The target is a cold shock domain-containing protein from Acidimicrobiia, possibly a single domain of it: MGAAPLEATVVEFDREVGLGVVVTDDGERLGFHSTAIADGSRDIAVGSRVLIGLAAAHAGTVEASPVTPVPGT

The starting binder is a nanobody, numbered sequentially along its chain: QVQLVESGGGLVQAGGSLRLSCAASGFKYRIYVEHWYRQAPGKEREWVAAIGGRGGVTHYADSVKGRFTISRDNAKNTVYLQMNSLKPEDTAVYYCNVFEFSLVSAQYDYWGQGTQVTVSS

In silico complex, binder last:
Amino acid sequence: MGAAPLEATVVEFDREVGLGVVVTDDGERLGFHSTAIADGSRDIAVGSRVLIGLAAAHAGTVEASPVTPVPGT
Amino acid sequence: QVQLVESGGGLVQAGGSLRLSCAASGFKYRIYVEHWYRQAPGKEREWVAAIGGRGGVTHYADSVKGRFTISRDNAKNTVYLQMNSLKPEDTAVYYCNVFEFSLVSAQYDYWGQGTQVTVSS
Repeated sequence: MGAAPLEATVVEFDREVGLGVVVTDDGERLGFHSTAIADGSRDIAVGSRVLIGLAAAHAGTVEASPVTPVPGT
Repeated sequence: QVQLVESGGGLVQAGGSLRLSCAASGFKYRIYVEHWYRQAPGKEREWVAAIGGRGGVTHYADSVKGRFTISRDNAKNTVYLQMNSLKPEDTAVYYCNVFEFSLVSAQYDYWGQGTQVTVSS
């Protein structure tokens, strides 16, 4: 899916279970899996600014994928 | 079961302050975010602020930055919205919202009943 990337902030991330939540600049809430983190690290700091794509998920919901850290913002 | 109870709304003069509370219980999963939204009559619901479930990170709409502060008291399972320098345009029903994300990519979205904030000029 070729959606334009959205700016968001990582507001929750649990490394142990590999799940997180981002909030876009307009307040949309999206879950993400650690495997969606674009640098392959499966880790990201809470508070990080990211660019996100949107991907279809279970039961017609939407997840953030990919999740790309934005340097210096 | 998840339960959300807002309180702390009321009538206040412009320039005044209020503190809203959202008492939350019954969360099933570890990954959740708490939000405040507001809705003025005849307008669409507007996002105000977010706080991570463990209280570490906050995020604010531009219209409230510097005036509103979201915080969490983990001992009381309560999220607060401290509203300072209130303006008549802040008049709205304020809703607490919880978004949970589970291991099976299930998403859950819970809303309280709302608390009225009215700011007179």

All structures and effects on binding described here are computed, not measured.

## Candidate 1

Y32H and L103F together leave the binder level with the parent sequence by the score, so neither is kept. Binder residue 32, in CDR1, only grazes target Glu12 as either tyrosine or histidine. In CDR3, Leu103 rests against target Val17 and Leu19, whereas phenylalanine reaches only Leu19. Binder Ser105 also loses its hydrogen bond to target His33, at no apparent net cost.

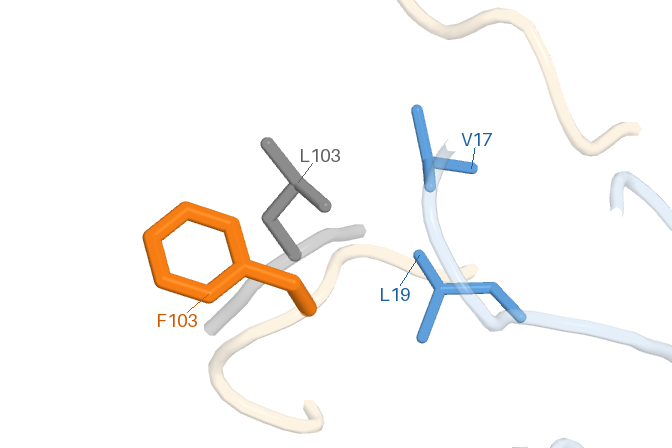
L103F beside target Val17 and Leu19, with the old side chain gray, the new one orange and target residues blue. These views use one predicted model apiece and draw its polar contacts as dashes; a bond that most other predictions lack is treated as absent in the text.

## Candidate 2

With Y29F and Q107G, the candidate is inferior by the score. Binder Tyr29 has no stable partner, but Gln107 lies against target Thr61 and hydrogen-bonds to the backbone of Val62. Glycine removes that side chain and may loosen CDR3, although the candidate has no reliable pose and neither mutation is isolated.

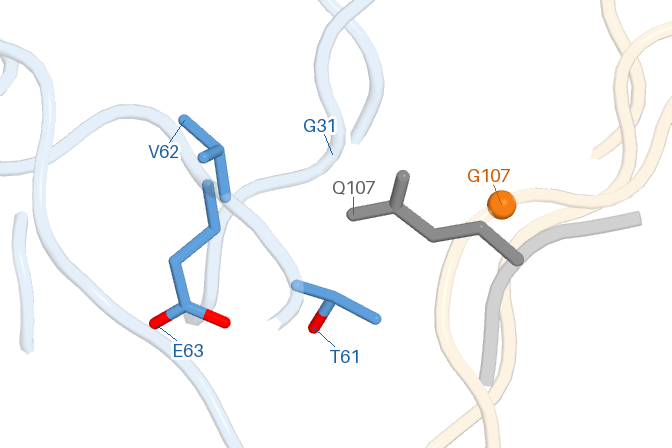
Q107G near target Gly31, Thr61, Val62 and Glu63.

## Candidate 3

R54S, on its own, is inferior by the score. In the parent sequence, Arg54 of CDR2 forms a salt bridge with target Glu12 and a hydrogen bond to the backbone of Phe13. The new complex is uncertain, but a short, neutral serine probably cannot replace a long, positive side chain at this acidic patch.

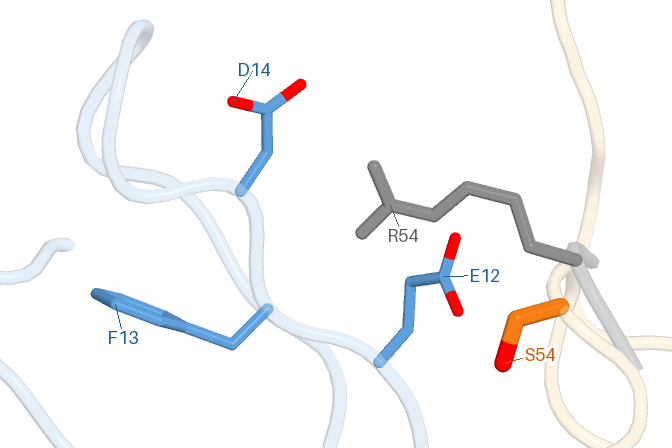
R54S laid onto the parent's pose, with target Glu12, Phe13 and Asp14.

## Candidate 4

Pairing F99Q with S102T gives an inferior score. Binder Phe99 sits against the target's strands at Val21, Arg29 and Leu30, while Ser102 merely brushes Leu19. Trading an aromatic ring for a polar amide on this largely nonpolar surface is the likelier cause, though no dependable structure confirms it.

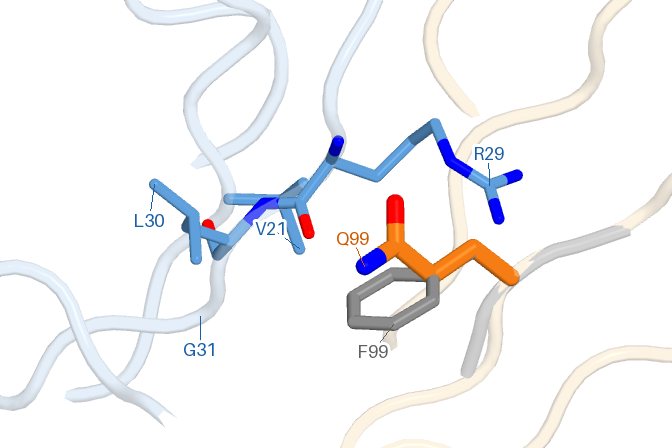
F99Q laid onto the parent's pose, with target Val21, Arg29 and Leu30.

## Candidate 5

G55S and S105G make a candidate that is superior by the score, and it becomes the parent sequence. Where Gly55 has no lasting contact, Ser55 hydrogen-bonds to the backbone of target Val11, bonds to Glu12 through both backbone and side chain, and touches Val46. Ser105 gives up its hydrogen bond to target His33 and its packing against His58, leaving a glycine that skims Thr61.

Elsewhere, binder His59 gains hydrogen bonds to target Asp25 and the backbones of Val23 and Thr24. The richer CDR2 network plausibly outweighs the CDR3 losses, but the two mutations cannot be credited separately.

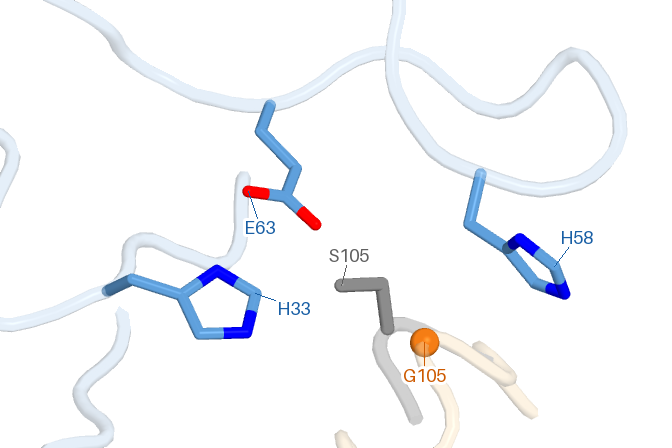
S105G with target His33, His58 and Glu63.

## Candidate 6

I51D is inferior to the new parent sequence by the score. Either side chain makes only marginal contact with target Val11, so the visible losses lie elsewhere: binder Trp47 leaves target Asp26, and His59 loses its bonds to the Val23 and Thr24 backbones. Position 51 usually faces into a nanobody's fold, where a charge could disturb the seating of CDR2.

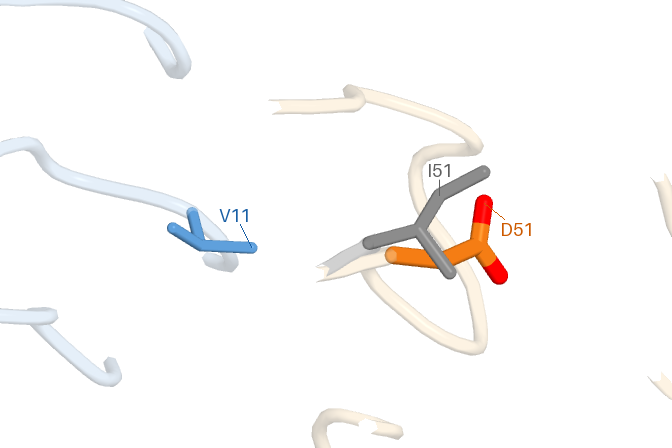
I51D next to target Val11.

## Candidate 7

R30L leaves the score essentially unchanged and is not carried forward. Binder Arg30 forms salt bridges with target Asp14 and Glu16, whereas leucine just brushes Glu12; His59 also loses its bond to the target's Thr24 backbone. Exposed salt bridges compete with water, which may explain why these seem dispensable.

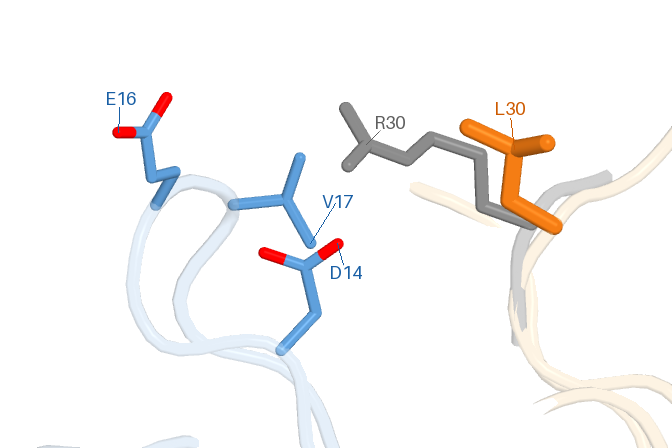
R30L with target Asp14, Glu16 and Val17.

## Candidate 8

By the score, V33F is far inferior. Binder Val33 fits against target Val11, Glu12 and Val21, and the phenylalanine variant cannot be placed with confidence. Both side chains are hydrophobic, so size is the probable problem: a ring may hold the two surfaces apart.

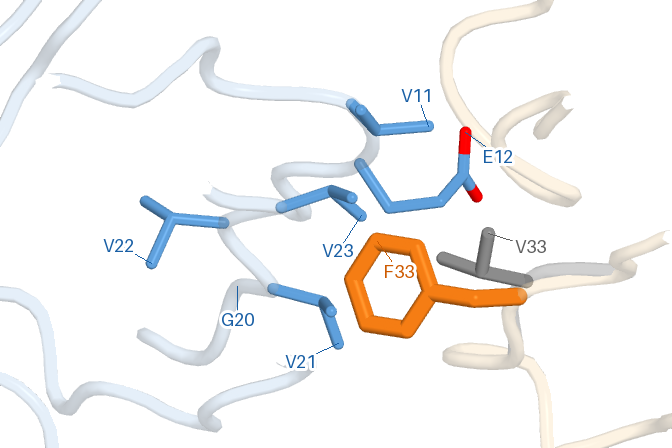
V33F laid onto the parent's pose, near target Val11, Glu12 and Val21.

## Candidate 9

Combining I31L with S55G yields a far inferior score. Binder Ile31 nestles among target Asp14, Val17, Leu19 and Gly20, where leucine's different branching may fit poorly. Reverting Ser55 also removes the hydroxyl from its network with target Val11 and Glu12. No trustworthy pose emerges, and either mutation could be responsible.

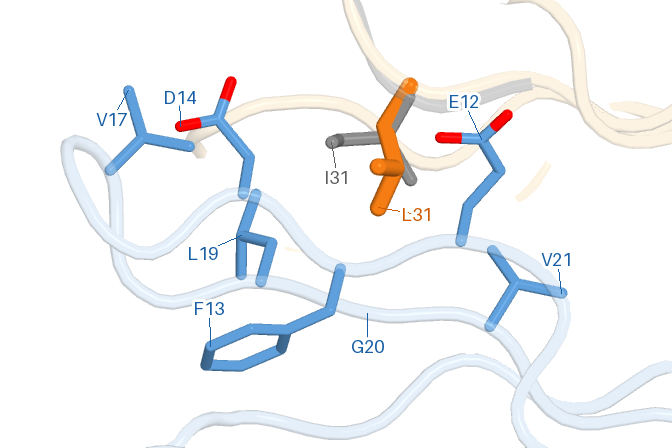
I31L among target Asp14, Val17, Leu19 and Gly20.

## Candidate 10

F101M with L103I scores about even with the parent sequence, which stays in place. Binder Phe101 covers target Leu19, Gly31, Phe32, His33 and Glu63; methionine covers Leu19, Val21 and Gly31. Residue 103 shifts from target Leu19 to Val17, binder Ile31 leaves Gly20, and Asn97 loses its hydrogen bond to Arg29. A flexible hydrophobic chain appears able to stand in for the ring.

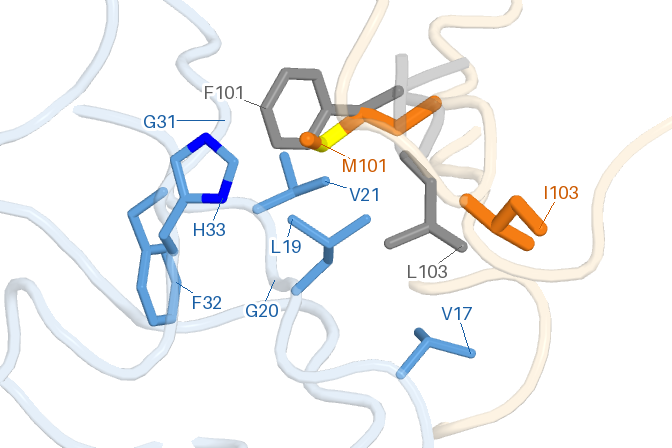
F101M and L103I with target Val17, Leu19, Val21, Gly31 and His33.

## Candidate 11

The candidate carrying I31R and I51T is far inferior by the score. Arg31 keeps much of isoleucine's packing and adds a salt bridge to target Asp14, but neighboring Arg30 loses both of its own. Thr51 has no persistent contact, and His59 loses its bond to the target's Val23 backbone. Competition between adjacent arginines, or weaker support for CDR2, could outweigh the new bridge.

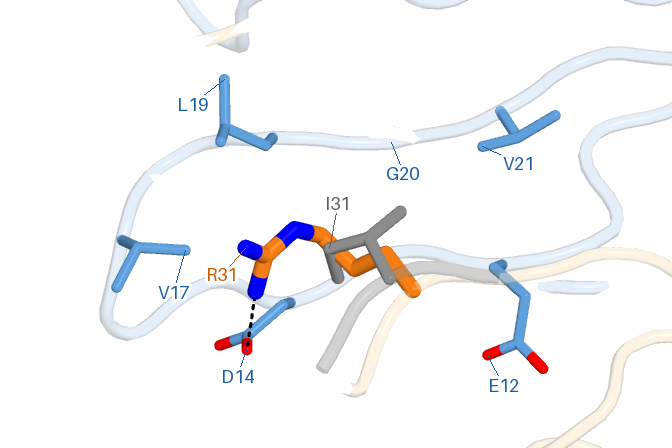
I31R with target Asp14, Val17 and Leu19.

## Candidate 12

G52D plus F101L is far inferior by the score. Binder Gly52 lies at the edge of contact with target Val11 and Glu12, so aspartate would bring bulk and negative charge close to another acid. Leucine may also cover less of the target's Leu19 and Phe32 patch than Phe101. Both are inferences, as the complex is not reliably modelled.

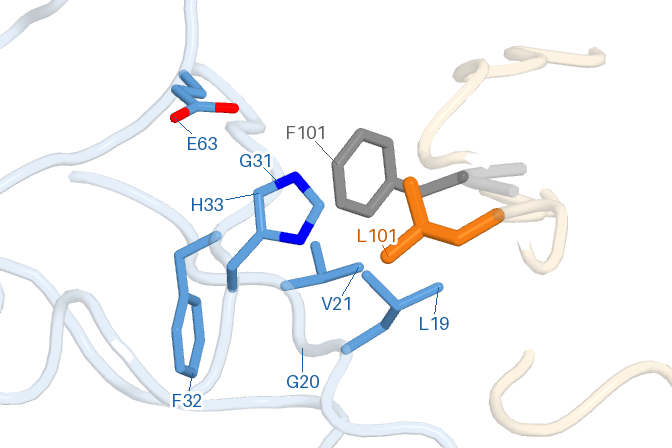
F101L with target Leu19, Gly31, Phe32, His33 and Glu63.

## Candidate 13

For I31A and Y32L, the score is far inferior. Alanine would fill little of the space that Ile31 occupies beside target Val17 and Leu19. Binder Tyr32 hardly reaches target Glu12, but it may help shape CDR1. The candidate finds no convincing pose, and the two effects remain entangled.

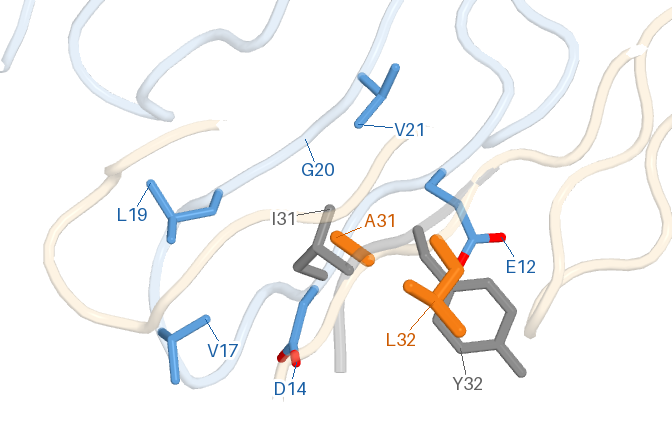
I31A and Y32L with target Glu12, Asp14, Val17 and Leu19.

## Candidate 14

Together, G52Y and F101I prove far inferior by the score. Tyrosine may not fit beside target Val11 and Glu12, and isoleucine lacks the flat face that Phe101 offers the target; the resulting arrangement is uncertain. Since methionine is tolerated at 101, suspicion falls on the loss of Gly52 here and in candidate 12, although branched residues at 101 could also be at fault.

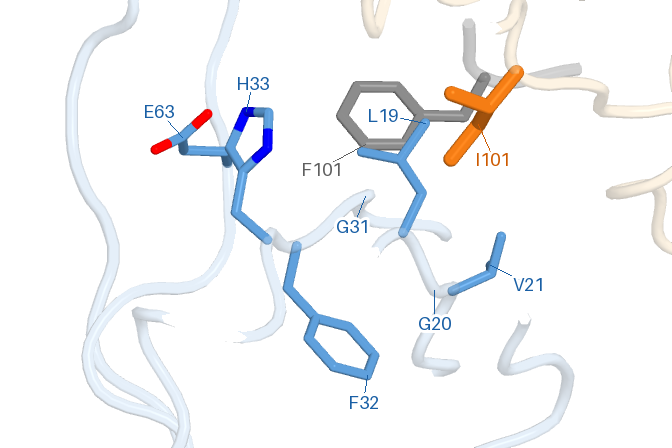
F101I with target Leu19, Gly31, Phe32, His33 and Glu63.

## Candidate 15

G53M and G105D leave the candidate far inferior by the score. The two binder glycines only skim target Glu12 and Thr61, respectively, and the variant has no well-defined pose, so contacts do not explain the drop. These loops may need backbone shapes that small residues adopt more easily.

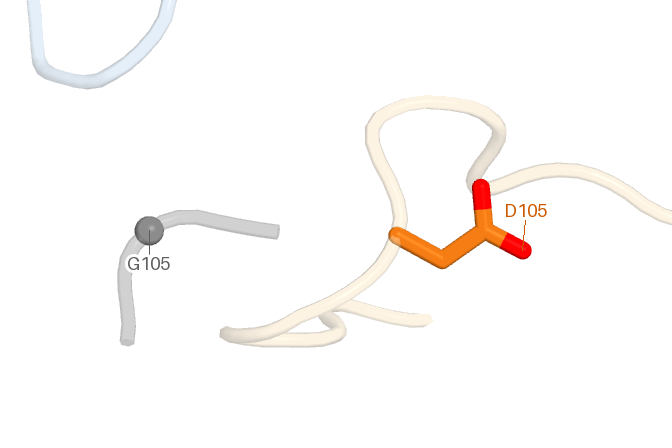
G105D laid onto the parent's pose, with no target residue close enough to draw.

## Candidate 16

I31V with A106G is superior by the score, and both mutations enter the parent sequence. Val31 retains target Leu19 and Gly20 but releases Asp14 and Val17, while binder Arg30 now leans on Val17. Residue 106 stays clear of the target before and after. Valine preserves isoleucine's branching in a smaller volume and may make room for Arg30, though a more flexible CDR3 could equally contribute.

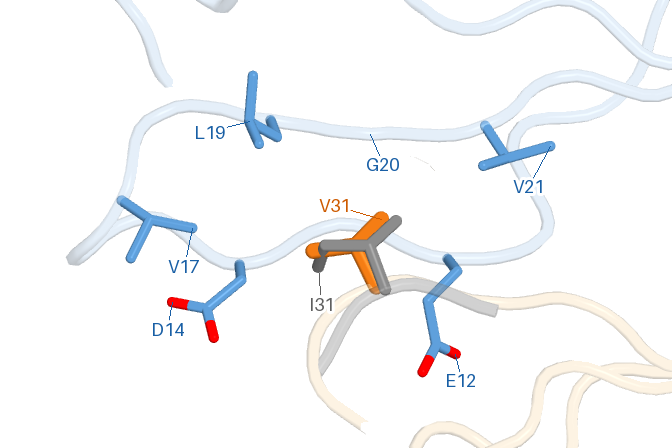
I31V with target Asp14, Val17, Leu19 and Gly20.

## Candidate 17

Against this parent sequence, R54G with S55G is far inferior by the score. Residue 54 keeps its backbone hydrogen bond to target Glu12 but loses its salt bridge, which in this parent is with Asp14. Gly55 retains none of serine's contacts with Val11, Glu12 and Val46. Binder Arg30, Tyr37 and His59 also lose contacts with target Val17, Gly27 and Thr9, respectively, suggesting that this loop steadies the wider interface.

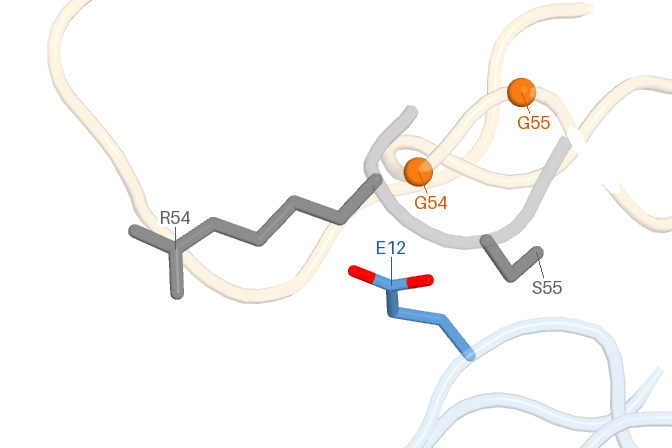
R54G and S55G near target Glu12, with the old binder laid onto the new pose.

## Candidate 18

V104S is superior by the score and is kept. Neither valine nor serine makes sustained contact with the target, so the interface does not account for the gain. A small polar residue may simply suit an exposed stretch of CDR3.

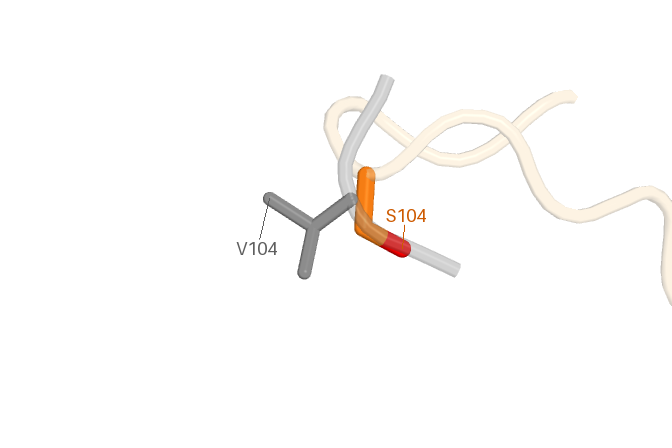
V104S, with no target residue close enough to draw.

## What the predictions favor

Candidate 18 is the best design overall, carrying I31V, G55S, V104S, S105G and A106G. It is far superior to the start by the score, and its predicted interface is moderately confident.

Its sequence is: QVQLVESGGGLVQAGGSLRLSCAASGFKYRVYVEHWYRQAPGKEREWVAAIGGRSGVTHYADSVKGRFTISRDNAKNTVYLQMNSLKPEDTAVYYCNVFEFSLSGGQYDYWGQGTQVTVSS

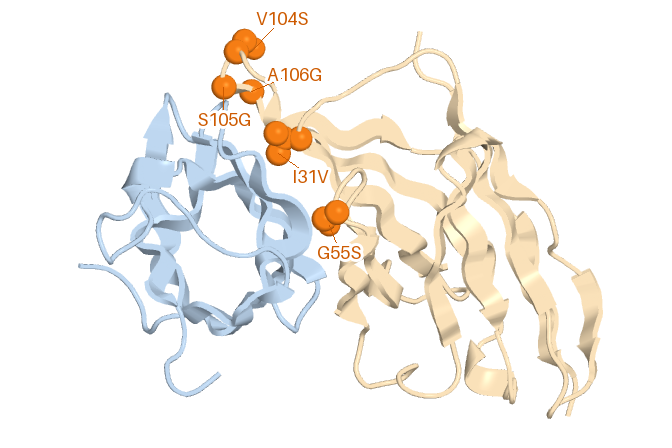
The whole final complex, with the target pale blue, the binder pale orange and side chains that differ from the start as orange spheres.

The predictions favor a hydrophobic center of well-matched sizes. Compact binder Val31 and Val33 meet target Leu19, Gly20, Val11 and Val21, while Phe99 and Phe101 cover the surface from Leu19 and Val21 across to His33. Methionine appears tolerable at 101. Binder Trp47 and Val57 extend the packing, and Tyr37, Asn97 and Asp109 give target Arg29 polar partners, although no candidate tests these five positions.

Around that center, the favored binder has a positive Arg54 at the acidic Glu12 and Asp14 patch, a small hydrogen-bonding Ser55, and His59 and Gln107 bonding to target backbone. Small residues suit positions 104 to 106, and Arg30's salt bridges seem optional.

The predictions argue against bulk at 33, a negative charge at 51 and shortening Arg54 to serine. Less certainly, because the mutations come in pairs, they also disfavor a polar residue at 99, leucine, alanine or arginine at 31, and larger residues in place of Gly52 or Gly53.